# Shaping an antibody interface with a BolA family protein

The starting design is an antibody Fv whose heavy and light chains sit together over a loop and neighboring helices of a bacterial BolA family transcriptional regulator. All structures here are modeled, so every effect on binding is a prediction rather than a measurement.

Target sequence: MYREPRGSVTRAGVNPEEMQKRIETAIPGASARVEGADRHFSAVVVAPAFEGRTRVEQHQMIYALFREEMASEEVHALALRTCTPAEREKETQNVAGHP

Starting design: VH: DVQLQESGPSLVKPSQTLSLTCSVTGDSITNYGYSWIRKFPGNRLEYMGFVFANGDIQYNPSLKSRISITRDTSKNQYYLDLNSVTTEDTATYYCANLNGRYWGQGTLVTVSA VL: DIVLTQSPATLSVTPGNSVSLSCRASQSIESDVHWYQQKSHESPRLLIKYADTLESGIPSRFSGSGSGTDFTLSINSVETEDFGMYFCQQDSTVPLTFGGGTKLEIK

This is the structural model for those sequences.
């Protein structure tokens, strides 16, 4: 049975920067912004790999990367917003008026 | 083009297991998610569950004690087993890709003594 | 589970007239709703994805709108091939759920 030390500050995969790196490494072409602390995180992920996939599929691609941390409660909550590059461009164009 | 086809029995007795196969051609089932959906008499549609591209499974909680979804990537098929059926499981069963663009033709399964 | 309530249950229309079909979610689903058409003895056909995006190959007389909890499918100048069942489906929260359907029939 494999055990990892609990509470180690050197433990990878439980801070926004390492989570962003894991997402961007695992999902080709992905751009991720991760925020959060204290086991509660949110991420906005844009990736061409999401084309042709539903939101539940896009989210599962990310949740699968953190399965161990979610089971151990190192990641207690991970709120996701996912979109394709085309959807991201549409959002930018829709916001282009007078703010 | 992606094509899906359901196969299996059209009549199942109460308390038995309903087993269906979805055969997929035109794409690998490891590229996208695939689902089982049923339509009851009276036009109510229900997602039963789905298998993600990586093989992870999600079941409708209303069925999770009775349902099993599995797949065989070498045959490019995925499967539905529904245990302990009753007449209330009489429905047309569809396989579909998860984004809803491609559906099988549907197969009517009647549960009757 | 997210409940999608479609209204009306049945909508009678004379070809050439326009109609709107309602889908209301029991909680916010942002824009994660899709619309399907199902004619007798056919499989469902995807019409609209993510509230307002027309699926490739679907006639432009179909359109979708809404966000949050209230969504609308509109058919401008209904044609005879449009009669049948219409379902909304949400893609925000597992389990995925369908609405109860609206039957579009000839008046």

Numbering runs sequentially along each chain, without an antibody numbering scheme. The first and third heavy-chain loops meet target G52, R53, V56 and E57, while the second lies along target V56, E57, Q60 and R67. The light chain gathers around target R55 and reaches target K90. This design is the initial running best.

## The target helix and the loop before it

Trial 1. Heavy N54 and D56 both hydrogen-bond to target Q60, and the aspartate also forms a salt bridge with target R67. What do heavy N54F and D56S do?

Result: The pair is predicted to greatly destabilize the complex, and no reliable pose emerges. A likely reason is that phenylalanine cannot supply the hydrogen bond and serine lacks the charge.

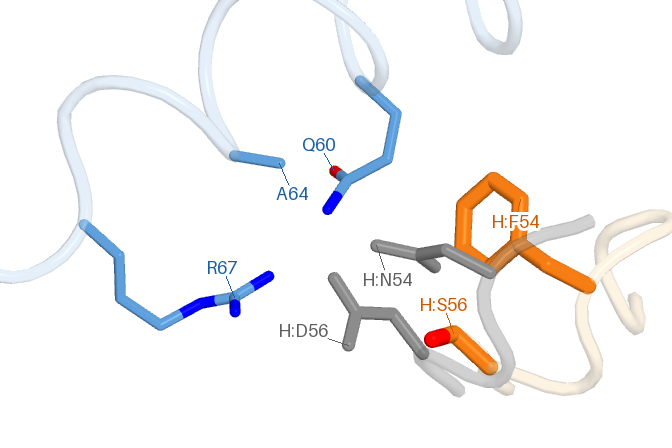
Heavy N54F and D56S near target Q60 and R67, with old side chains gray, new ones orange and target residues blue. Throughout, dashed lines are the polar contacts of just the one model drawn; some don't hold up in repeat predictions, and the text doesn't count them.

Trial 2. Heavy F52 rests against target V56, E57 and Q60, while heavy N99 hydrogen-bonds to the backbone of target G52. How do heavy F52L and N99Y fare?

Result: They are predicted to destabilize the complex. The tyrosine trades the hydrogen bond for packing against target G52 and R53. Heavy L52 and L98 miss target V56, and the hydrogen bonds to target Q60 disappear, suggesting that the loops seat less snugly.

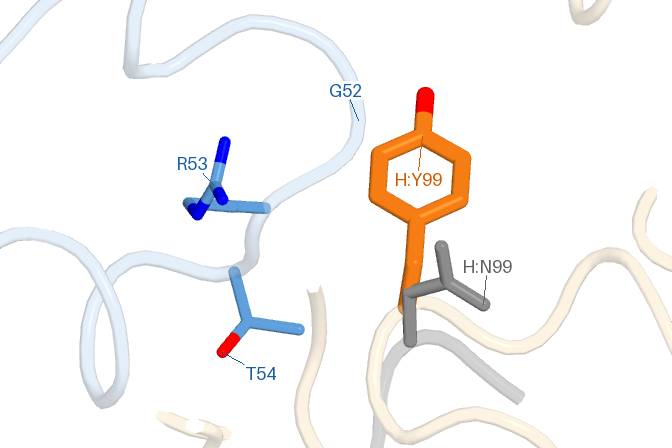
Heavy N99Y beside target G52, R53 and T54.

Trial 3. Light Y50 lies against target R55 and hydrogen-bonds to its backbone. What if light Y50N accompanies heavy F52P, which replaces the ring on the target helix?

Result: Strong destabilization is predicted, with the binder's placement uncertain. Losing aromatic surface on both chains may be responsible, and proline could also distort its loop.

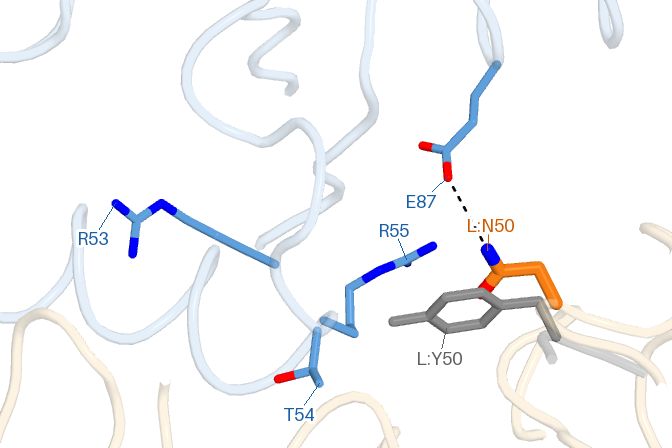
Light Y50N near target R53, T54, R55 and E87.

Trial 4. Heavy Y32 covers target G52 and R53, and heavy F52 spans target V56, E57 and Q60. What follows from heavy Y32T and F52I?

Result: These substitutions are predicted to destabilize the complex severely. Threonine only grazes target E57, and isoleucine touches that residue alone. Heavy Q58 picks up target Q60, but heavy N54, D56 and N99 lose their hydrogen bonds. Short, branched side chains probably cover too little of this surface.

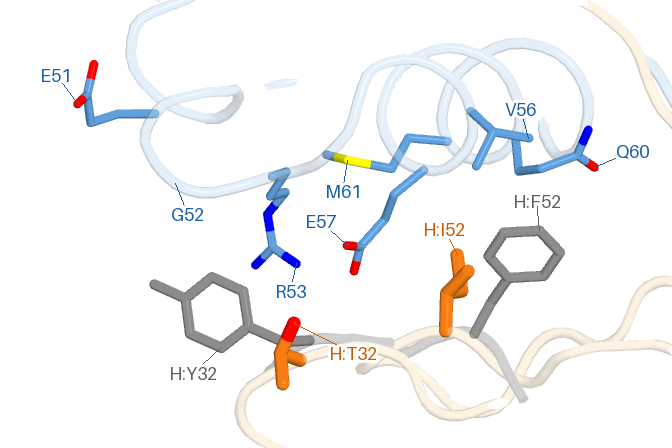
Heavy Y32T and F52I with target G52, R53, V56, E57 and Q60.

Trial 5. Light V94 only brushes target V56, while heavy Y32 lies over target G52 and R53. What happens with heavy Y32F and light V94L?

Result: The pair is predicted to stabilize the complex and becomes part of the running best. Heavy F32 keeps the ring's contacts, so the hydroxyl seems dispensable. Light L94 now packs against target V56, although heavy L98 loses that contact. Leucine's longer hydrophobic reach may help, but neither substitution is tested alone.

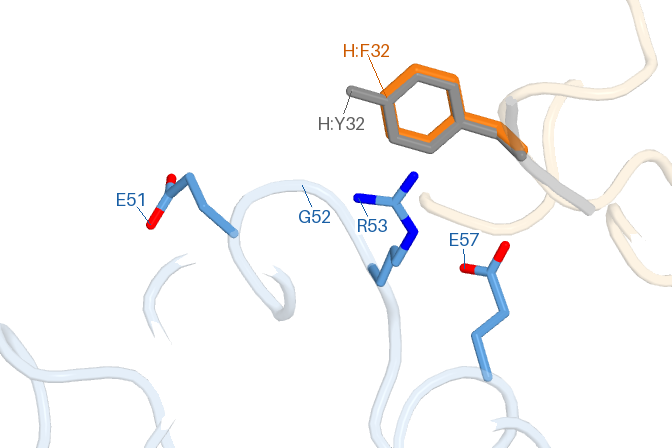
Heavy Y32F beside target G52 and R53.

## Around target R55, V56 and Q60

Trial 6. Heavy L98 touches target E57, and light L96 skims target V56. Light D91 lies against target T54 and R55, hydrogen-bonding to the latter's backbone. What comes of heavy L98H with light D91R and L96Y?

Result: The combination is predicted to destabilize the complex sharply and gives no dependable pose. A positive charge beside target R55 plausibly repels it, and the added bulk may crowd the interface.

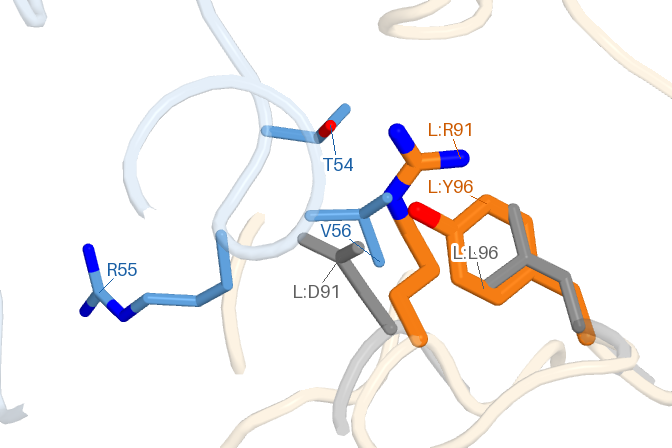
Light D91R and L96Y overlaid on the earlier pose, with target T54, R55 and V56.

Trial 7. Heavy D56 engages target Q60 and R67, whereas heavy Q58 has no lasting target contact. How does the complex respond to heavy D56E and Q58Y?

Result: Stabilization is predicted, and both substitutions carry forward. Heavy E56 keeps the hydrogen bond and salt bridge, and heavy Y58 finds no consistent partner. Glutamate may reach more comfortably, but the contacts do not explain the gain.

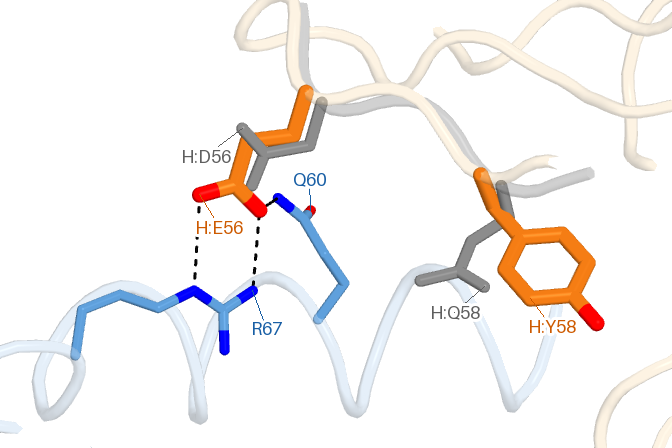
Heavy D56E and Q58Y near target Q60 and R67.

Trial 8. Light D91 hydrogen-bonds to the backbone of target R55 and V56, and light L94 presses against that valine. What is the effect of light D91S and L94F?

Result: They are predicted to greatly destabilize the complex. The binder adopts another pose, with both new residues at target A37 and D38 and the phenylalanine also against target H40. Serine may be too short to hold the original backbone site, or the ring too large beside it.

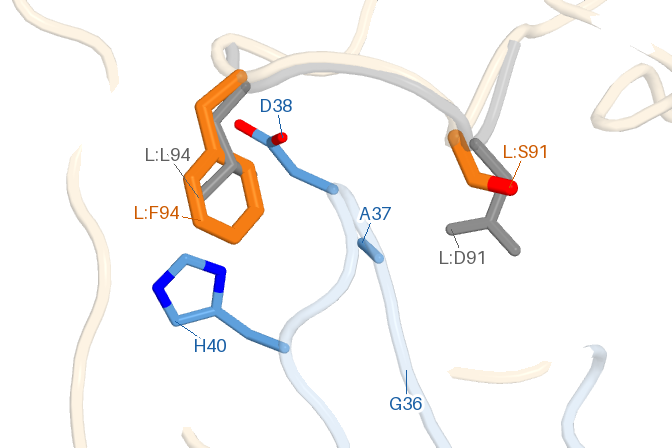
Light D91S and L94F near target A37, D38 and H40, with the old binder overlaid on the variant's pose.

Trial 9. Heavy L98 contacts target E57, while light D32 forms a salt bridge with target R55 and light Y50 flanks that arginine. Where do heavy L98Y, light D32Q and light Y50Q lead?

Result: A large destabilization is predicted, again in a different pose. Heavy Y98 meets target E35 and G36, and the glutamines hardly reach target N15. Removing both the charge and the ring around target R55 probably weakens the original site.

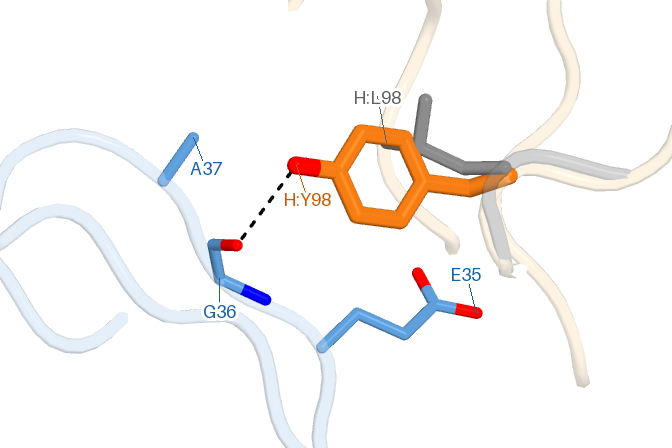
Heavy L98Y near target E35, G36 and A37, with the old binder overlaid on the variant's pose.

Trial 10. The backbone of heavy G33 hydrogen-bonds to target E57, and light D32 pairs with target R55. What do heavy G33Y and light D32N bring?

Result: The complex is predicted to be strongly destabilized, and its arrangement is unresolved. Tyrosine may not fit where glycine allows a close approach, and neutral asparagine cannot form a salt bridge.

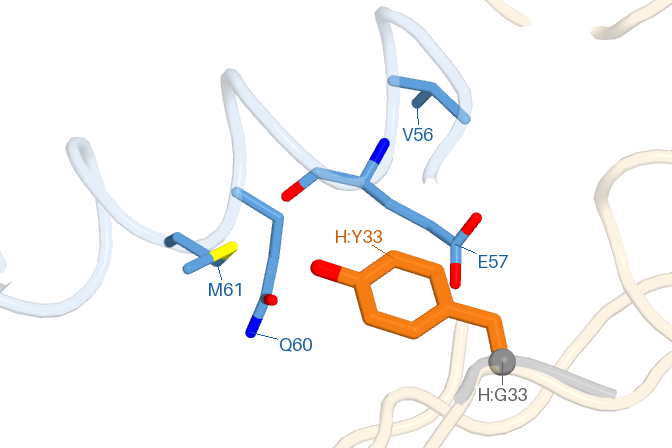
Heavy G33Y overlaid on the earlier pose, with target V56, E57, Q60 and M61.

## The target loop and the surrounding charges

Trial 11. Heavy F32 leans on target R53, heavy N99 hydrogen-bonds to the backbone of target G52, and light E30 has no regular target partner. How do heavy F32H, heavy N99M and light E30G compare?

Result: Together they are predicted to stabilize the complex, giving a new running best. Heavy H32 hydrogen-bonds to target R53, heavy M99 lies along target G52, R53 and T54, and light Y50 gains contact with that threonine. Flexible methionine may follow the loop well enough to offset the lost backbone bond, though the credit cannot be divided.

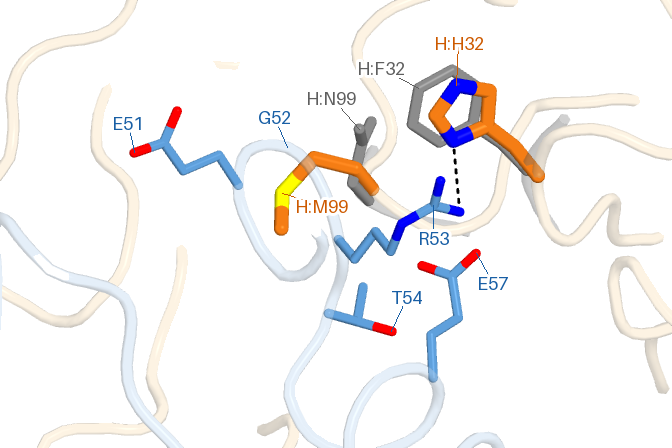
Heavy F32H and N99M beside target G52, R53 and T54.

Trial 12. Heavy F52 covers target V56, E57 and Q60, and heavy E56 bonds with target Q60 and R67. What happens under heavy F52Y and E56R?

Result: The pair is predicted to destabilize the complex severely, leaving no trustworthy pose. Repulsion from target R67 is a likely cause, although the added hydroxyl could also interfere.

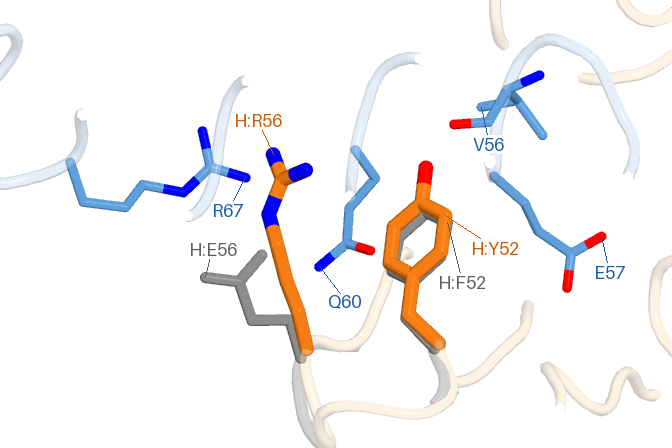
Heavy F52Y and E56R overlaid on the earlier pose, with target V56, E57, Q60 and R67.

Trial 13. Light Y50 and D91 hydrogen-bond to the target backbone around R55, and light D52 forms a salt bridge with target K90. What about light Y50I, D52N and D91Y?

Result: Major destabilization is predicted, and the binder cannot be placed reliably. The substitutions probably remove too much of the light chain's polar grip at once.

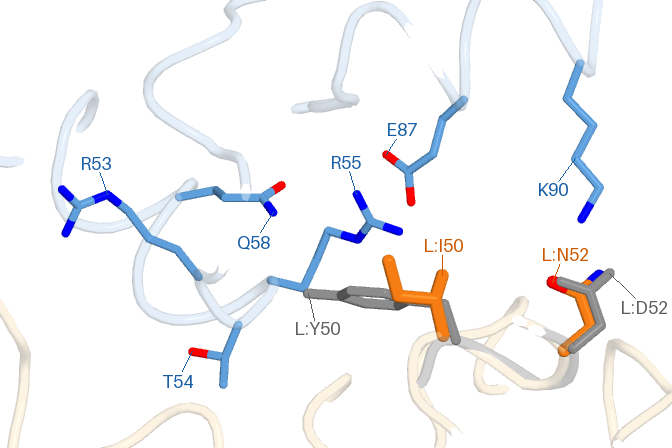
Light Y50I and D52N overlaid on the earlier pose, with target R53, T54, R55 and K90.

Trial 14. Heavy N54 and E56 share target Q60, the glutamate also reaches target R67, and heavy M99 lines the target loop. How do heavy N54D, E56D and M99N fare?

Result: They are predicted to destabilize the complex. Both aspartates bond with target Q60 and R67, while heavy N99 exchanges loop packing for the backbone bond to target G52. The extra salt bridge apparently fails to compensate for lost packing, a shorter acid or neighboring negative charges.

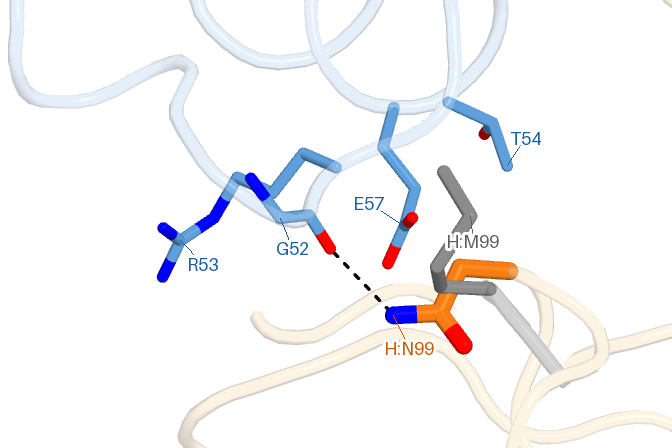
Heavy M99N beside target G52, R53 and T54.

## Packing along the target loop and helix

Trial 15. Heavy F52 and light L94 both touch target V56, with the ring extending over target E57 and Q60. What if they swap side chains through heavy F52L and light L94F?

Result: The swap is predicted to greatly destabilize the complex. Heavy L52 retains only target Q60, light F94 makes no persistent contact, and light Y50 loses target T54. Shape seems to matter here beyond hydrophobicity.

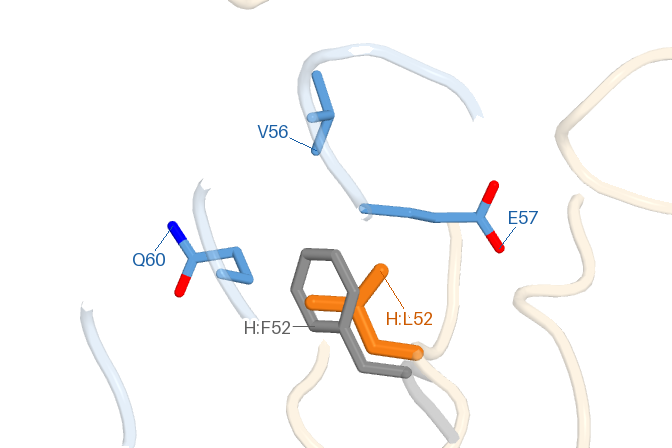
Heavy F52L with target V56, E57 and Q60.

Trial 16. Heavy M99 lies along target G52, R53 and T54, while light G30 has no steady target partner. What follows from heavy M99N and light G30Y?

Result: The complex is predicted to be sharply destabilized. Asparagine again replaces packing with a backbone bond to target G52, and light Y30 gains no lasting contact. Lost packing probably contributes, but the contacts do not explain why the penalty exceeds that of trial 14.

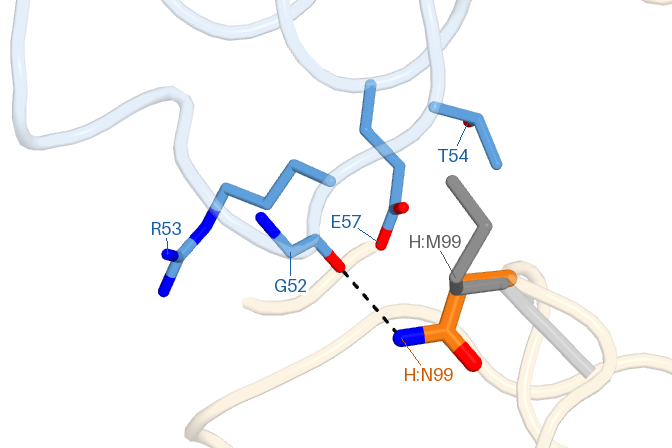
Heavy M99N near target G52, R53, T54 and E57.

Trial 17. Light D32 pairs with the charge of target R55, and light D91 holds its backbone. What do light D32L and D91W do?

Result: They are predicted to destabilize the complex strongly, with no settled pose. Hydrophobic replacements likely leave the arginine without a countercharge, and tryptophan may obstruct the approach.

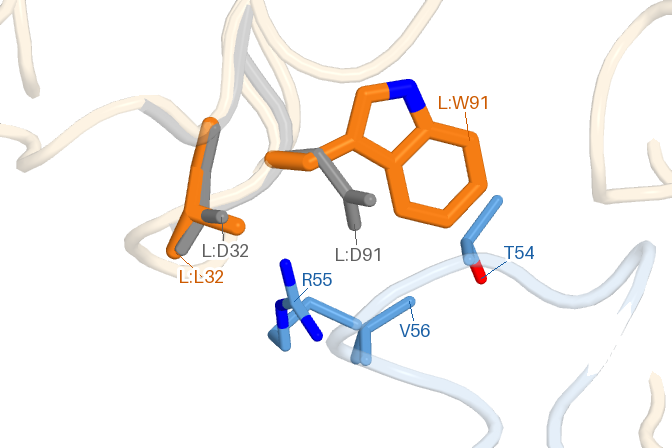
Light D32L and D91W overlaid on the earlier pose, with target T54, R55 and V56.

Trial 18. Heavy H32 hydrogen-bonds to target R53, and heavy M99 covers target G52 through T54. How does the complex take heavy H32D and M99Y?

Result: A large destabilization is predicted. Heavy D32 gains a salt bridge to target R53 but sits close to negatively charged target E57, and heavy Y99 misses target T54. Repulsion and poorer coverage may outweigh the new charge pair.

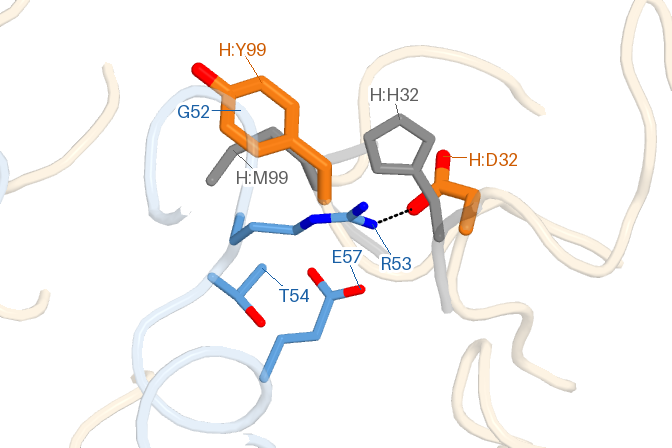
Heavy H32D and M99Y with target G52, R53, T54 and E57.

## The interface as a whole

The overall best design comes from trial 11. It carries heavy Y32H, D56E, Q58Y and N99M with light E30G and V94L, which together are predicted to greatly stabilize the complex relative to the start, in a confidently modeled pose.

Final design: VH: DVQLQESGPSLVKPSQTLSLTCSVTGDSITNHGYSWIRKFPGNRLEYMGFVFANGEIYYNPSLKSRISITRDTSKNQYYLDLNSVTTEDTATYYCANLMGRYWGQGTLVTVSA VL: DIVLTQSPATLSVTPGNSVSLSCRASQSIGSDVHWYQQKSHESPRLLIKYADTLESGIPSRFSGSGSGTDFTLSINSVETEDFGMYFCQQDSTLPLTFGGGTKLEIK

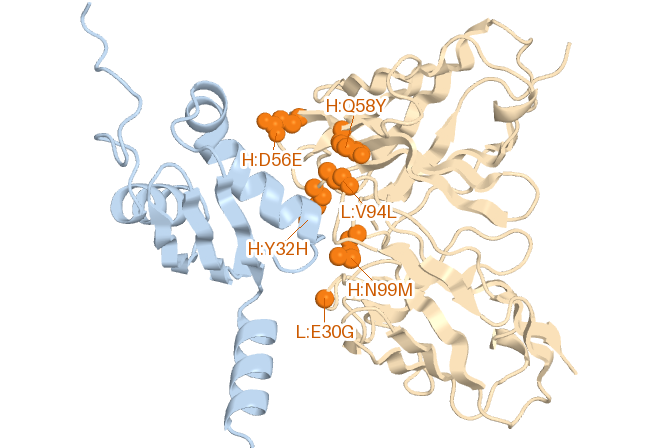
The whole final complex, with the target pale blue, the binder pale orange and side chains that differ from the start as orange spheres.

Because substitutions always come in groups, preferences at single positions are inferences. Around target R55, the predictions favor acids at light 32 and 91 and tyrosine at light 50, with light D52 reaching target K90. Along the target helix, they favor phenylalanine at heavy 52 and leucine at light 94 against V56, glycine at heavy 33 and leucine at heavy 98 beside E57, and heavy N54 and E56 facing Q60, with the acid also meeting R67. At the target loop, they favor a hydrogen-bonding histidine at heavy 32 and a flexible methionine at heavy 99.

The predictions argue against neutralizing or reversing the acids that face target R55 and R67, replacing the heavy F52 ring with smaller side chains, crowding the center with new aromatic rings, or placing an acid near target E57.